# Nanobody design against a colicin D domain-containing protein

The target was a colicin D domain-containing protein from Mycobacterium persicum.

Target sequence: MERKYYHAKDFGVTDSRGRAGFDAFDRAVKQVVNDPATMHIQGTYRGQPAIIDYNPKSGLCVIQTPDGRFISGWRLNYEQAAYVLNEGKLGGD

Starting nanobody, numbered sequentially along the chain: QVQLAESGGGLVQAGGSLRLSCAASGRGFRIWVMGWFRQAPGKERDFVAGIIIIVDTTYYADSVKGRFTITRDNYKNTLYLQMDSLKPEDTAVYYCKGYYRLSGSRLNKAVWGQGTLVTVSS

Structure prediction before any mutation:
């Protein structure tokens, strides 16, 4: 969470960097992962196996290791969302 | 578990129209996304058009916007691609792709159809 906090505003977290902000970011990420509309795609991130959790309502994406550890997350632009849906990939050039 | 079957391909003159169908079948599944891809001889498979079913949102490759239209029949789990104003460069094998979830799973899995050939003559 802390290393990726610069993405927190995409998830609606505006708290200053600190414990309260990190906890809010963690909750917002979990809300995306658990949203019934979120797709959970077995794919790749930067060429490595990953689960890509993409919510098509918000455009938010969460990236996890195959064993469920948080890697990163942000709001995808059009090209990124298309790449996820079409190829199951993210984090390429 | 889930199978996709394309149909509706054939030979058509430039400027003509075709409608492709992709029927999804299986037990205990729900489709999240369906889409069309095409592969011309000696080329990579390219995205054509798709729909994100859960939010009913369609998206299209720039090369087909205004000429191709996606529709679907929810009761039959069938996606259609209406192709109008066909050009010789639209000649390709057209493949259907889907993302589905089995009952009891949170994972969305991809599946491809076997393809249907579209030939557009000048």
């Amino acid at each position: 969470m802390e290393r990726k906090y610069y993405h927190a505003k995409d998830f609606g977290v505006t708290d200053s960097r600190g414990r309260a902000g990190f906890d809010a970011f963690d909750r917002a990420v979990k809300q995306v992962v658990n949203d019934p509309a979120t797709m959970h795609i077995q794919g790749t991130y930067r060429g490595q196996p990953a689960i890509i959790d993409y919510n098509p309502k918000s455009g938010l994406c969460v990236i996890q290791t195959p064993d469920g550890r948080f890697i990163s997350g942000w709001r995808l632009n059009y090209e990124q969302a298309a790449y996820v849906l079409n190829e199951g990939k993210l984090g390429g050039d | 578990q889930v199978q996709l079957a394309e149909s509706g391909g054939g030979l058509v003159q430039a400027g003509g129209s075709l409608r492709l169908s992709c029927a999804a079948s299986g037990r205990g599944f729900r489709i999240w996304v369906m889409g069309w891809f095409r592969q011309a001889p000696g080329k990579e498979r390219d995205f054509v058009a798709g729909i994100i079913i859960i939010v009913d949102t369609t998206y299209y490759a720039d090369s087909v916007k205004g000429r191709f239209t996606i529709t679907r029949d929810n009761y039959k789990n069938t996606l259609y691609l209406q192709m109008d104003s066909l050009k010789p460069e639209d000649t390709a094998v057209y493949y259907c792709k889907g993302y589905y979830r089995l009952s009891g799973s949170r994972l969305n899995k991809a599946v491809w159809g076997q393809g249907t050939l579209v030939t557009v003559s000048s």

All structures and effects on binding described here were computed, not measured.

## 1. V33M

Changing the binder's V33 to methionine made predicted binding weaker. This CDR1 valine had rested against target M39, whereas the methionine lay against Y78 and A82 on a target helix, with the nanobody docked differently. The longer side chain may not have fitted the original arrangement. The starting design remained the reference, the best design so far.

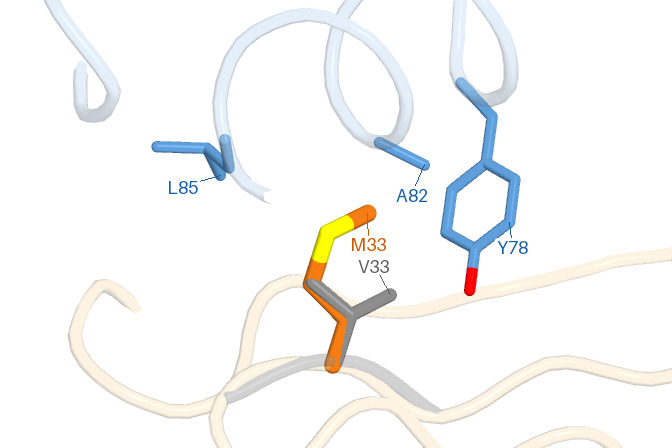
V33M near target Y78, A82 and L85, with the old binder laid onto the new pose; close-ups show the old side chain in gray, the new one in orange and target residues in blue. In every panel, a dashed line is a polar contact in that particular model; only those that persist from model to model count as bonds in the text.

## 2. R106P

R106P, in CDR3, left predicted affinity essentially unchanged and was not kept. The arginine had hydrogen-bonded to target N34 and to the backbone of target V33, while proline only grazed target H40. Those bonds apparently contributed little, as is common for a flexible side chain competing with water.

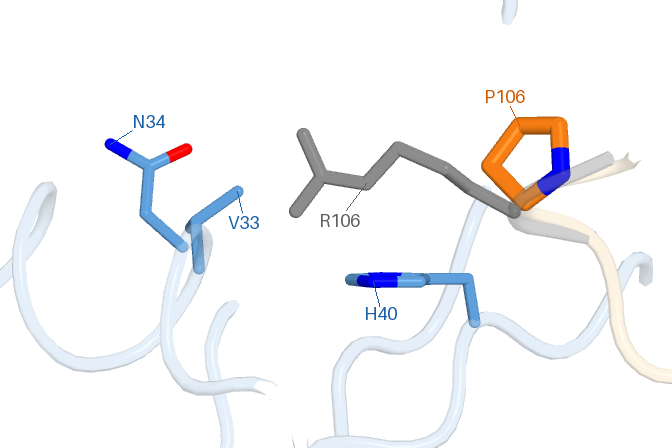
R106P with target V33, N34 and H40.

## 3. S105E and N108D

With S105E and N108D together in CDR3, predicted affinity increased, and this design became the reference. Neither residue at 105 made steady contact with the target. D108 kept the asparagine's hydrogen bonds to the backbone of target H40, leaned on H40 instead of M39, and added a hydrogen bond from its own backbone to target Q42.

Elsewhere, binder I54 gained contact with target K57, while binder Y99 and R106 lost their hydrogen bonds to target L85 and N34, respectively. Closer pairing with the target's H40–Q42 strand could explain the gain, but neither change was tested alone.

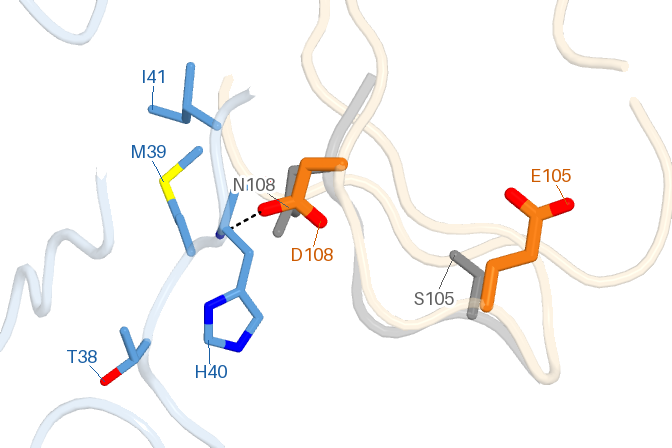
N108D and S105E with target T38, M39, H40 and I41.

## 4. Y59E and Y99Q

Pairing Y59E in CDR2 with Y99Q in CDR3 made no appreciable difference to predicted binding, so the reference stood. Y59 had lain against target Y78 and L85; glutamate left L85 but stayed on Y78 and hydrogen-bonded to it. At 99, tyrosine had covered target M39, I41 and L85, whereas glutamine reached only M39, which binder D108 now also touched. The new contacts may have offset the lost hydrophobic surface, or neither tyrosine may have contributed much.

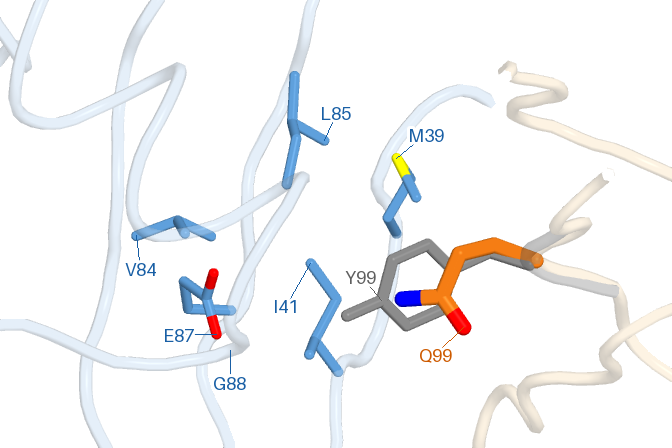
Y99Q with target M39, I41, V84, L85, E87 and G88.

## 5. V33T and D108E

Predicted affinity fell sharply with V33T and D108E, and both were discarded. Threonine sat against target M39 as the binder's valine had. E108 retained the hydrogen bonds to target H40, but shifted its packing to M39 and lost the backbone bond to Q42. Binder L107 picked up target H40, and binder Y99 came away from target L85.

Glutamate's extra methylene may have disturbed the strand pairing, and threonine's hydroxyl may have been unwelcome beside a methionine. The cost could not be divided between them.

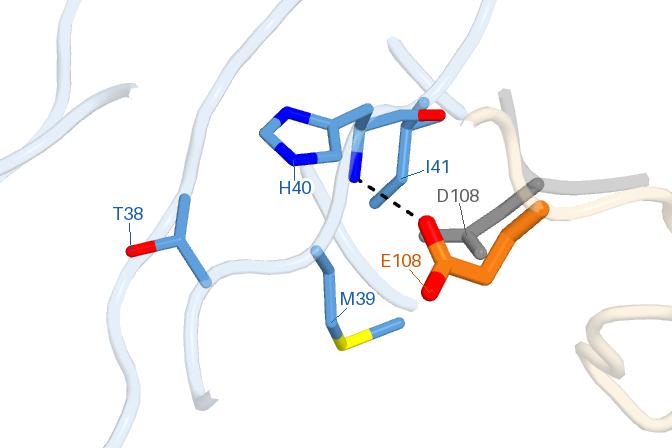
D108E with target T38, M39, H40 and I41.

## 6. Y99R

Y99R made predicted binding stronger and was carried into the reference. Arginine kept the tyrosine's contacts with target M39 and I41, but replaced packing against L85 with a hydrogen bond to that residue's backbone. L85 lies near the end of a helix, where exposed carbonyls often welcome a positively charged donor. Arginine probably suited the site by pairing such a tip with an aliphatic stem for the hydrophobic strand residues.

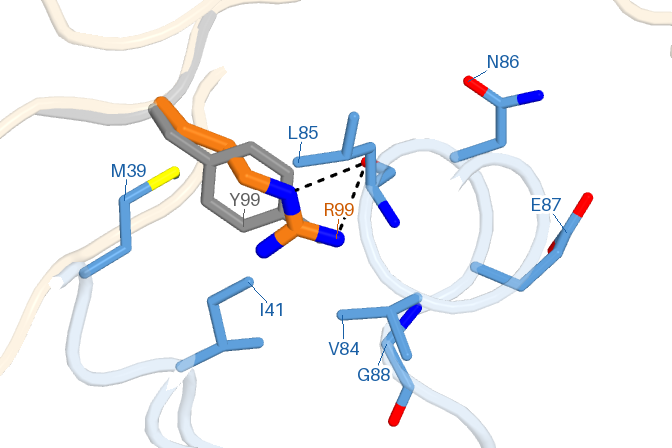
Y99R with target M39, I41, V84, L85, N86, E87 and G88.

## 7. I52H

After I52H in CDR2, predicted affinity decreased, and isoleucine was retained. Histidine touched the same target residues, P56 and L85, but its neighbors adjusted. Binder I54 lost target A37, binder V55 lost target K57, and binder Y59 lost a hydrogen bond it had by then formed with target N86. Binder V33 newly reached target L85, and the backbone of binder T58 bonded to target Y78. A flat, polar ring was probably a poorer match for proline and leucine than an aliphatic side chain.

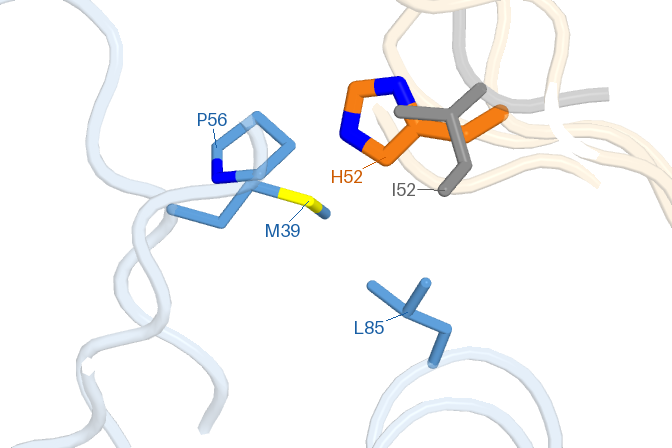
I52H with target M39, P56 and L85.

## 8. K109G

Predicted affinity rose with K109G, which joined the reference. Neither lysine nor glycine at this CDR3 position had a lasting contact with the target, so the contacts did not explain the gain. One possibility is that glycine's backbone freedom helped the adjacent L107 and D108 settle along the target strand.

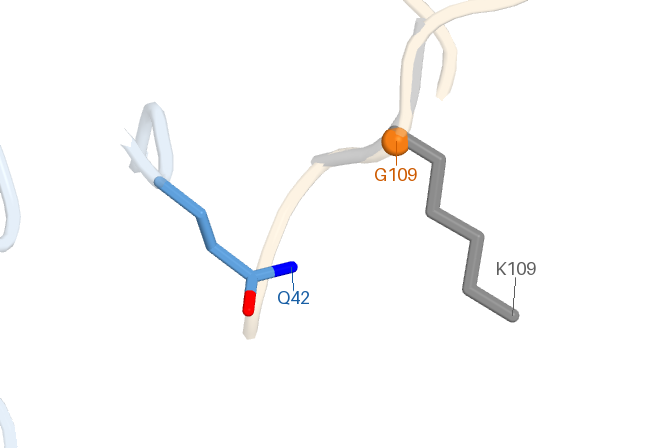
K109G with target Q42.

## 9. Y59M and R99M

Y59M combined with R99M gave weaker predicted binding, and the reference was unchanged. M59 still met target Y78, but lacked the tyrosine's contact with L85 and hydrogen bond to N86. M99 lay across target M39, I41 and L85 without arginine's bond to the L85 backbone. Hydrophobic contact may have been an inadequate substitute for the polar interactions, although either change could have caused the decline.

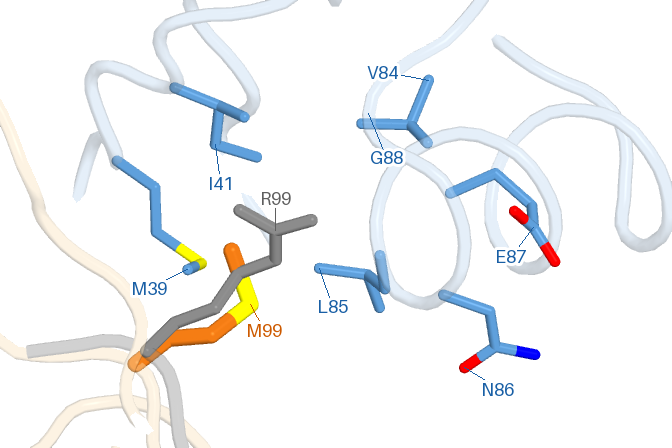
R99M with target M39, I41, V84, L85, N86, E87 and G88.

## 10. D108Y

D108Y caused a large decrease in predicted affinity and was dropped. Tyrosine rested on target M39 and H40 and preserved the backbone-to-backbone bond with H40, but lost aspartate's other bond to the H40 backbone and the link to Q42. Binder R106 and L107 came against H40, while binder R101 lost its hydrogen bond to target T38. The bulky ring seemed to disrupt a polar network that the added packing could not replace.

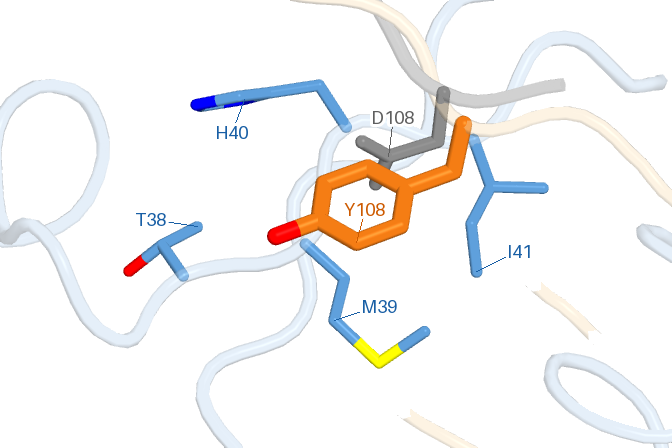
D108Y with target T38, M39, H40 and I41.

## 11. R101K

Predicted binding was weaker with R101K in CDR3, so arginine stayed. It had hydrogen-bonded to the backbone of target T38, whereas lysine found no stable partner. Binder Y59 also lost contact with target L85. Since the positive charge was preserved, the reach and hydrogen-bonding geometry of the guanidinium group were probably what mattered.

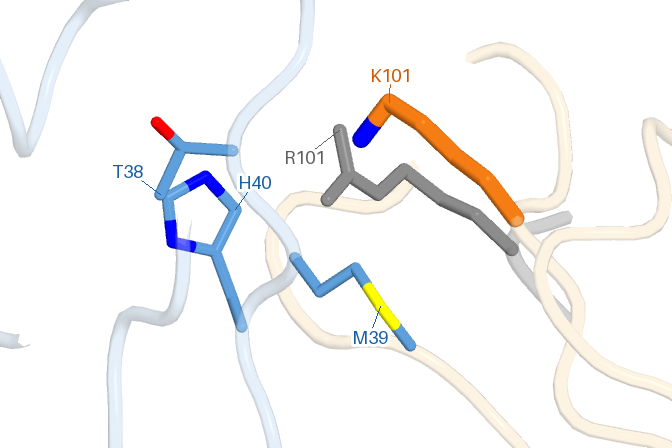
R101K with target T38, M39 and H40.

## 12. I52F and K97Y

Introducing I52F and K97Y made predicted binding much weaker, and neither was kept. The nanobody adopted a different pose. Position 52 left target P56 and L85 for Q42, P49, A50, I51 and P66. In CDR3, K97 had hydrogen-bonded to the backbone of target N86, but tyrosine lay against target D67 instead. Crowding by either ring, or loss of the lysine's bond, could have destabilized the original pose.

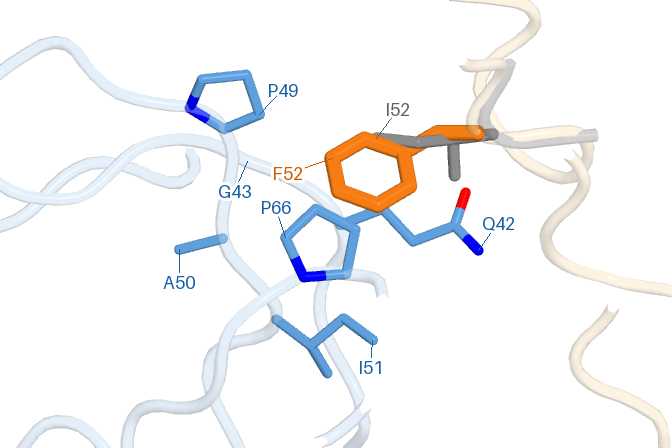
I52F with target Q42, G43, P49, A50, I51 and P66, with the old binder laid onto the new pose.

## 13. R99W and L107Y

R99W with L107Y brought a steep fall in predicted affinity, leaving the reference in place. Tryptophan reproduced arginine's contacts with target M39 and I41 and even its bond to the L85 backbone. Y107 kept leucine's contacts with target Q42 and I51 and added H40, but binder D108 lost its backbone bond to Q42. Most contacts thus survived; the penalty may have come from the shifted strand pairing, the added bulk or the lost charge at 99.

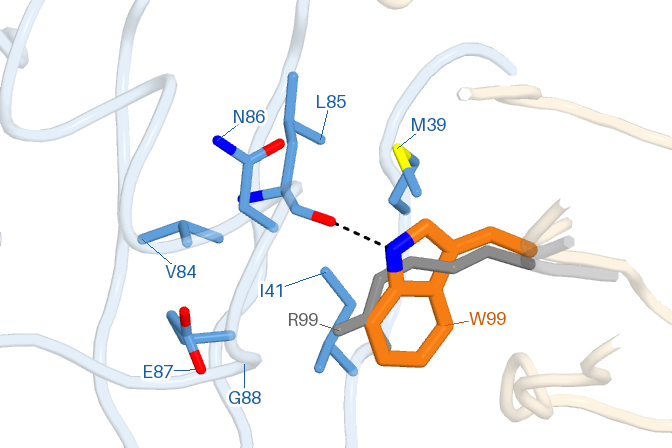
R99W with target M39, I41, V84, L85, N86, E87 and G88.

## 14. Y59H and R99W

For Y59H together with R99W, predicted binding was far weaker, and the pair was set aside. The complex could not be modelled reliably, so the fate of Y59's contacts with target Y78, L85 and N86, and of R99's with M39, I41 and L85, was unknown. Tryptophan at 99 had now appeared in two large declines, making it suspect, though it was never tested alone.

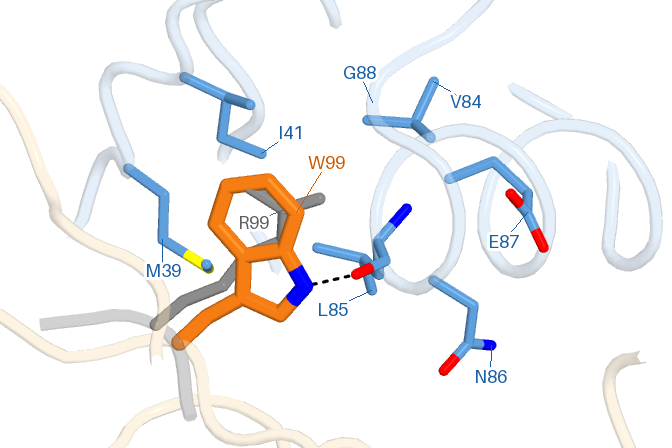
R99W with target M39, I41, V84, L85, N86, E87 and G88.

## 15. Y59G

Predicted affinity held about level with Y59G, and the reference kept its tyrosine. Glycine gave up the packing against target Y78 and L85 and the hydrogen bond to N86, with no steady contact in their place. Those interactions were apparently dispensable. In hindsight, this cast more suspicion on the changes at 99 in trials 9 and 14, without clearing M59 or H59.

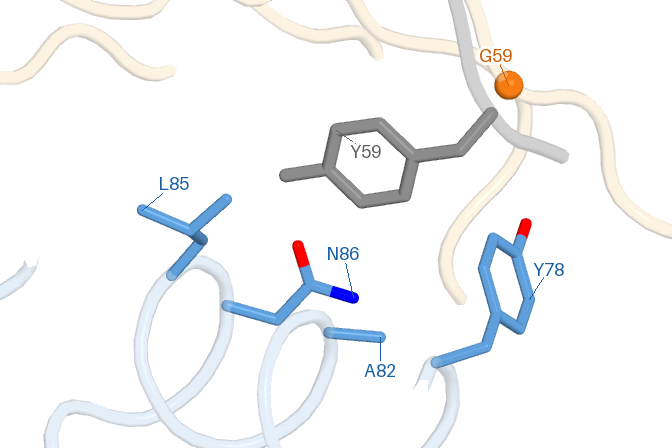
Y59G with target Y78, A82, L85 and N86.

## 16. L107T

L107T sharply decreased predicted affinity and was not adopted. Leucine had nestled against target Q42 and I51. Threonine touched H40 and Q42 and hydrogen-bonded to Q42, but no longer reached I51, and binder D108 lost its backbone bond to Q42. That bond had also disappeared in the design carrying Y107, which did reach I51. Leucine's shape therefore seemed to matter both for covering I51 and for positioning the neighboring backbone.

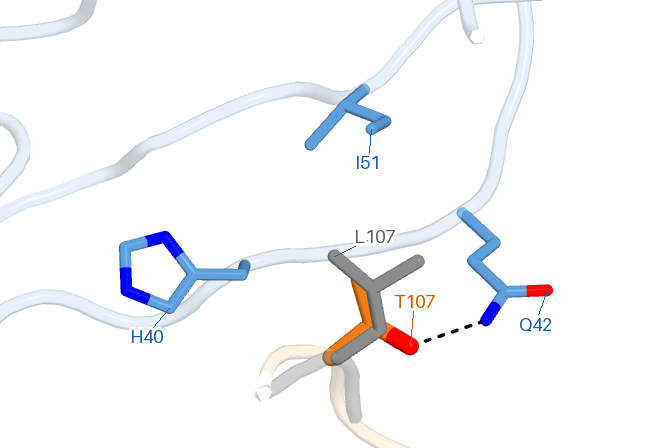
L107T with target H40, Q42 and I51.

## 17. R99G and L107A

The combination of R99G and L107A left predicted binding much weaker, and the reference stood. No trustworthy pose emerged, so new contacts could not be assigned. The changes removed the side chain that had bridged target M39, I41 and L85 and shortened the one that had met Q42 and I51, plausibly leaving CDR3 with too little grip.

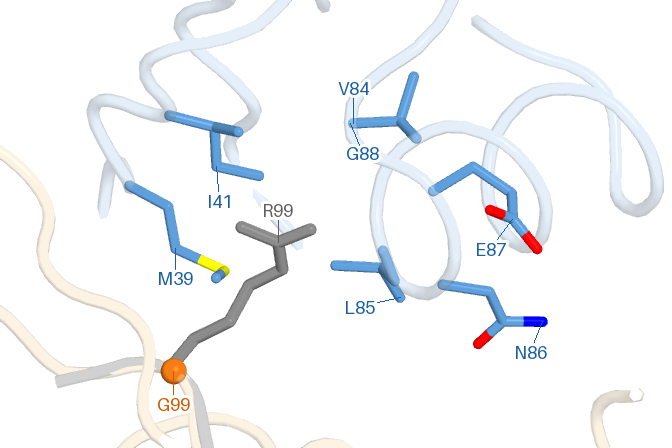
R99G with target M39, I41, V84, L85, N86, E87 and G88, with the variant laid onto the earlier design's pose.

## 18. Y59I

With Y59I, predicted affinity fell, and the change was discarded. Isoleucine touched target Y78 but lost the tyrosine's contacts with L85 and N86. Those losses alone did not explain the result, because glycine had shed them without penalty. The beta-branched side chain may instead have fitted awkwardly beside the target helix.

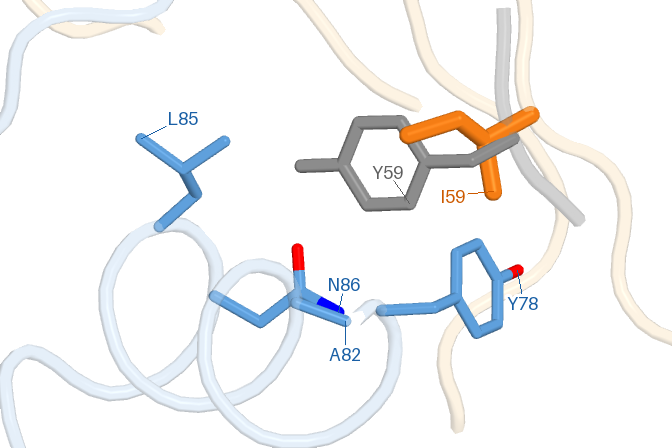
Y59I with target Y78, A82, L85 and N86.

## 19. R106E and D108G

R106E and D108G together produced a large fall in predicted affinity and were not kept. Position 106 remained peripheral, with arginine brushing target H40 and I51 and glutamate only H40. G108 kept the backbone-to-backbone bond with H40 but lost aspartate's other interactions with H40 and Q42, and binder R101 released target T38. The tolerance of proline at 106 and the similar losses with D108Y pointed toward 108, although the charge reversal at 106 could have contributed.

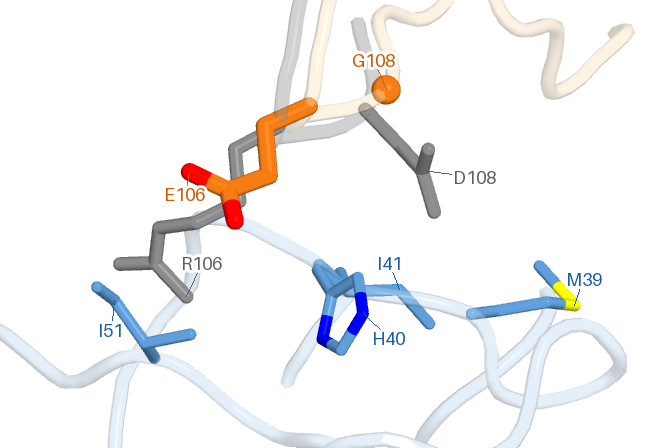
D108G and R106E with target M39, H40, I41 and I51.

## Final design

The best design was the reference established in trial 8, carrying Y99R, S105E, N108D and K109G. Its predicted binding was much stronger than that of the starting nanobody, and its interface was modelled with confidence.

Final sequence: QVQLAESGGGLVQAGGSLRLSCAASGRGFRIWVMGWFRQAPGKERDFVAGIIIIVDTTYYADSVKGRFTITRDNYKNTLYLQMDSLKPEDTAVYYCKGRYRLSGERLDGAVWGQGTLVTVSS

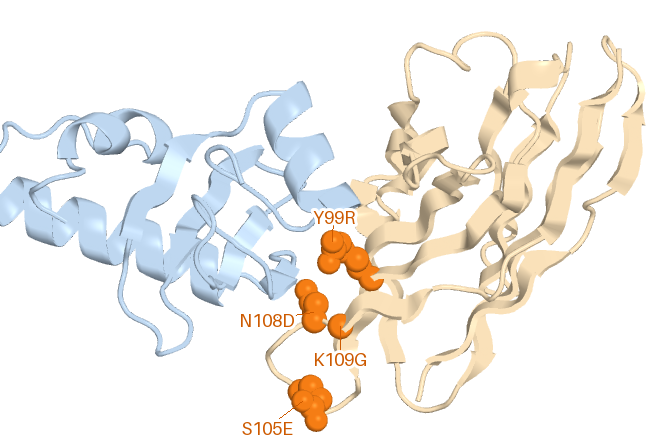
The whole final complex, with the target in pale blue, the binder in pale orange and the side chains that differ from the start as orange spheres.

## What the predictions favored

The predictions favored a CDR3 fitted closely along target residues T38 to Q42. Leucine at binder position 107 covered target Q42 and I51, while a short, polar aspartate at 108 paired with H40 and Q42. Every later variant seen to lose the bond between binder 108 and target Q42 had much weaker predicted binding. Glycine was preferred to lysine at 109, despite making no steady contact.

Long, basic side chains suited the target's backbone: binder R99 bonded to L85 while lying over M39 and I41, R101 reached T38, and K97 reached N86, though K97 was never changed alone. Compact aliphatic residues were favored at binder 33, against target M39, and at 52, against P56 and L85. Binder W32, I54 and V55 also met the target around A37, M39, P56 and K57, and framework F37 and F47 met N86, but none was varied. The side-chain contacts of binder 59 and 106 appeared dispensable.

The single changes to avoid, according to the predictions, were V33M, I52H, Y59I, R101K, L107T and D108Y. Tryptophan at 99, tyrosine at 97 or 107, phenylalanine at 52, and glutamate or glycine at 108 were suspect from paired changes only. Overall, the modelled target favored precise backbone hydrogen bonding and snug aliphatic packing over added bulk.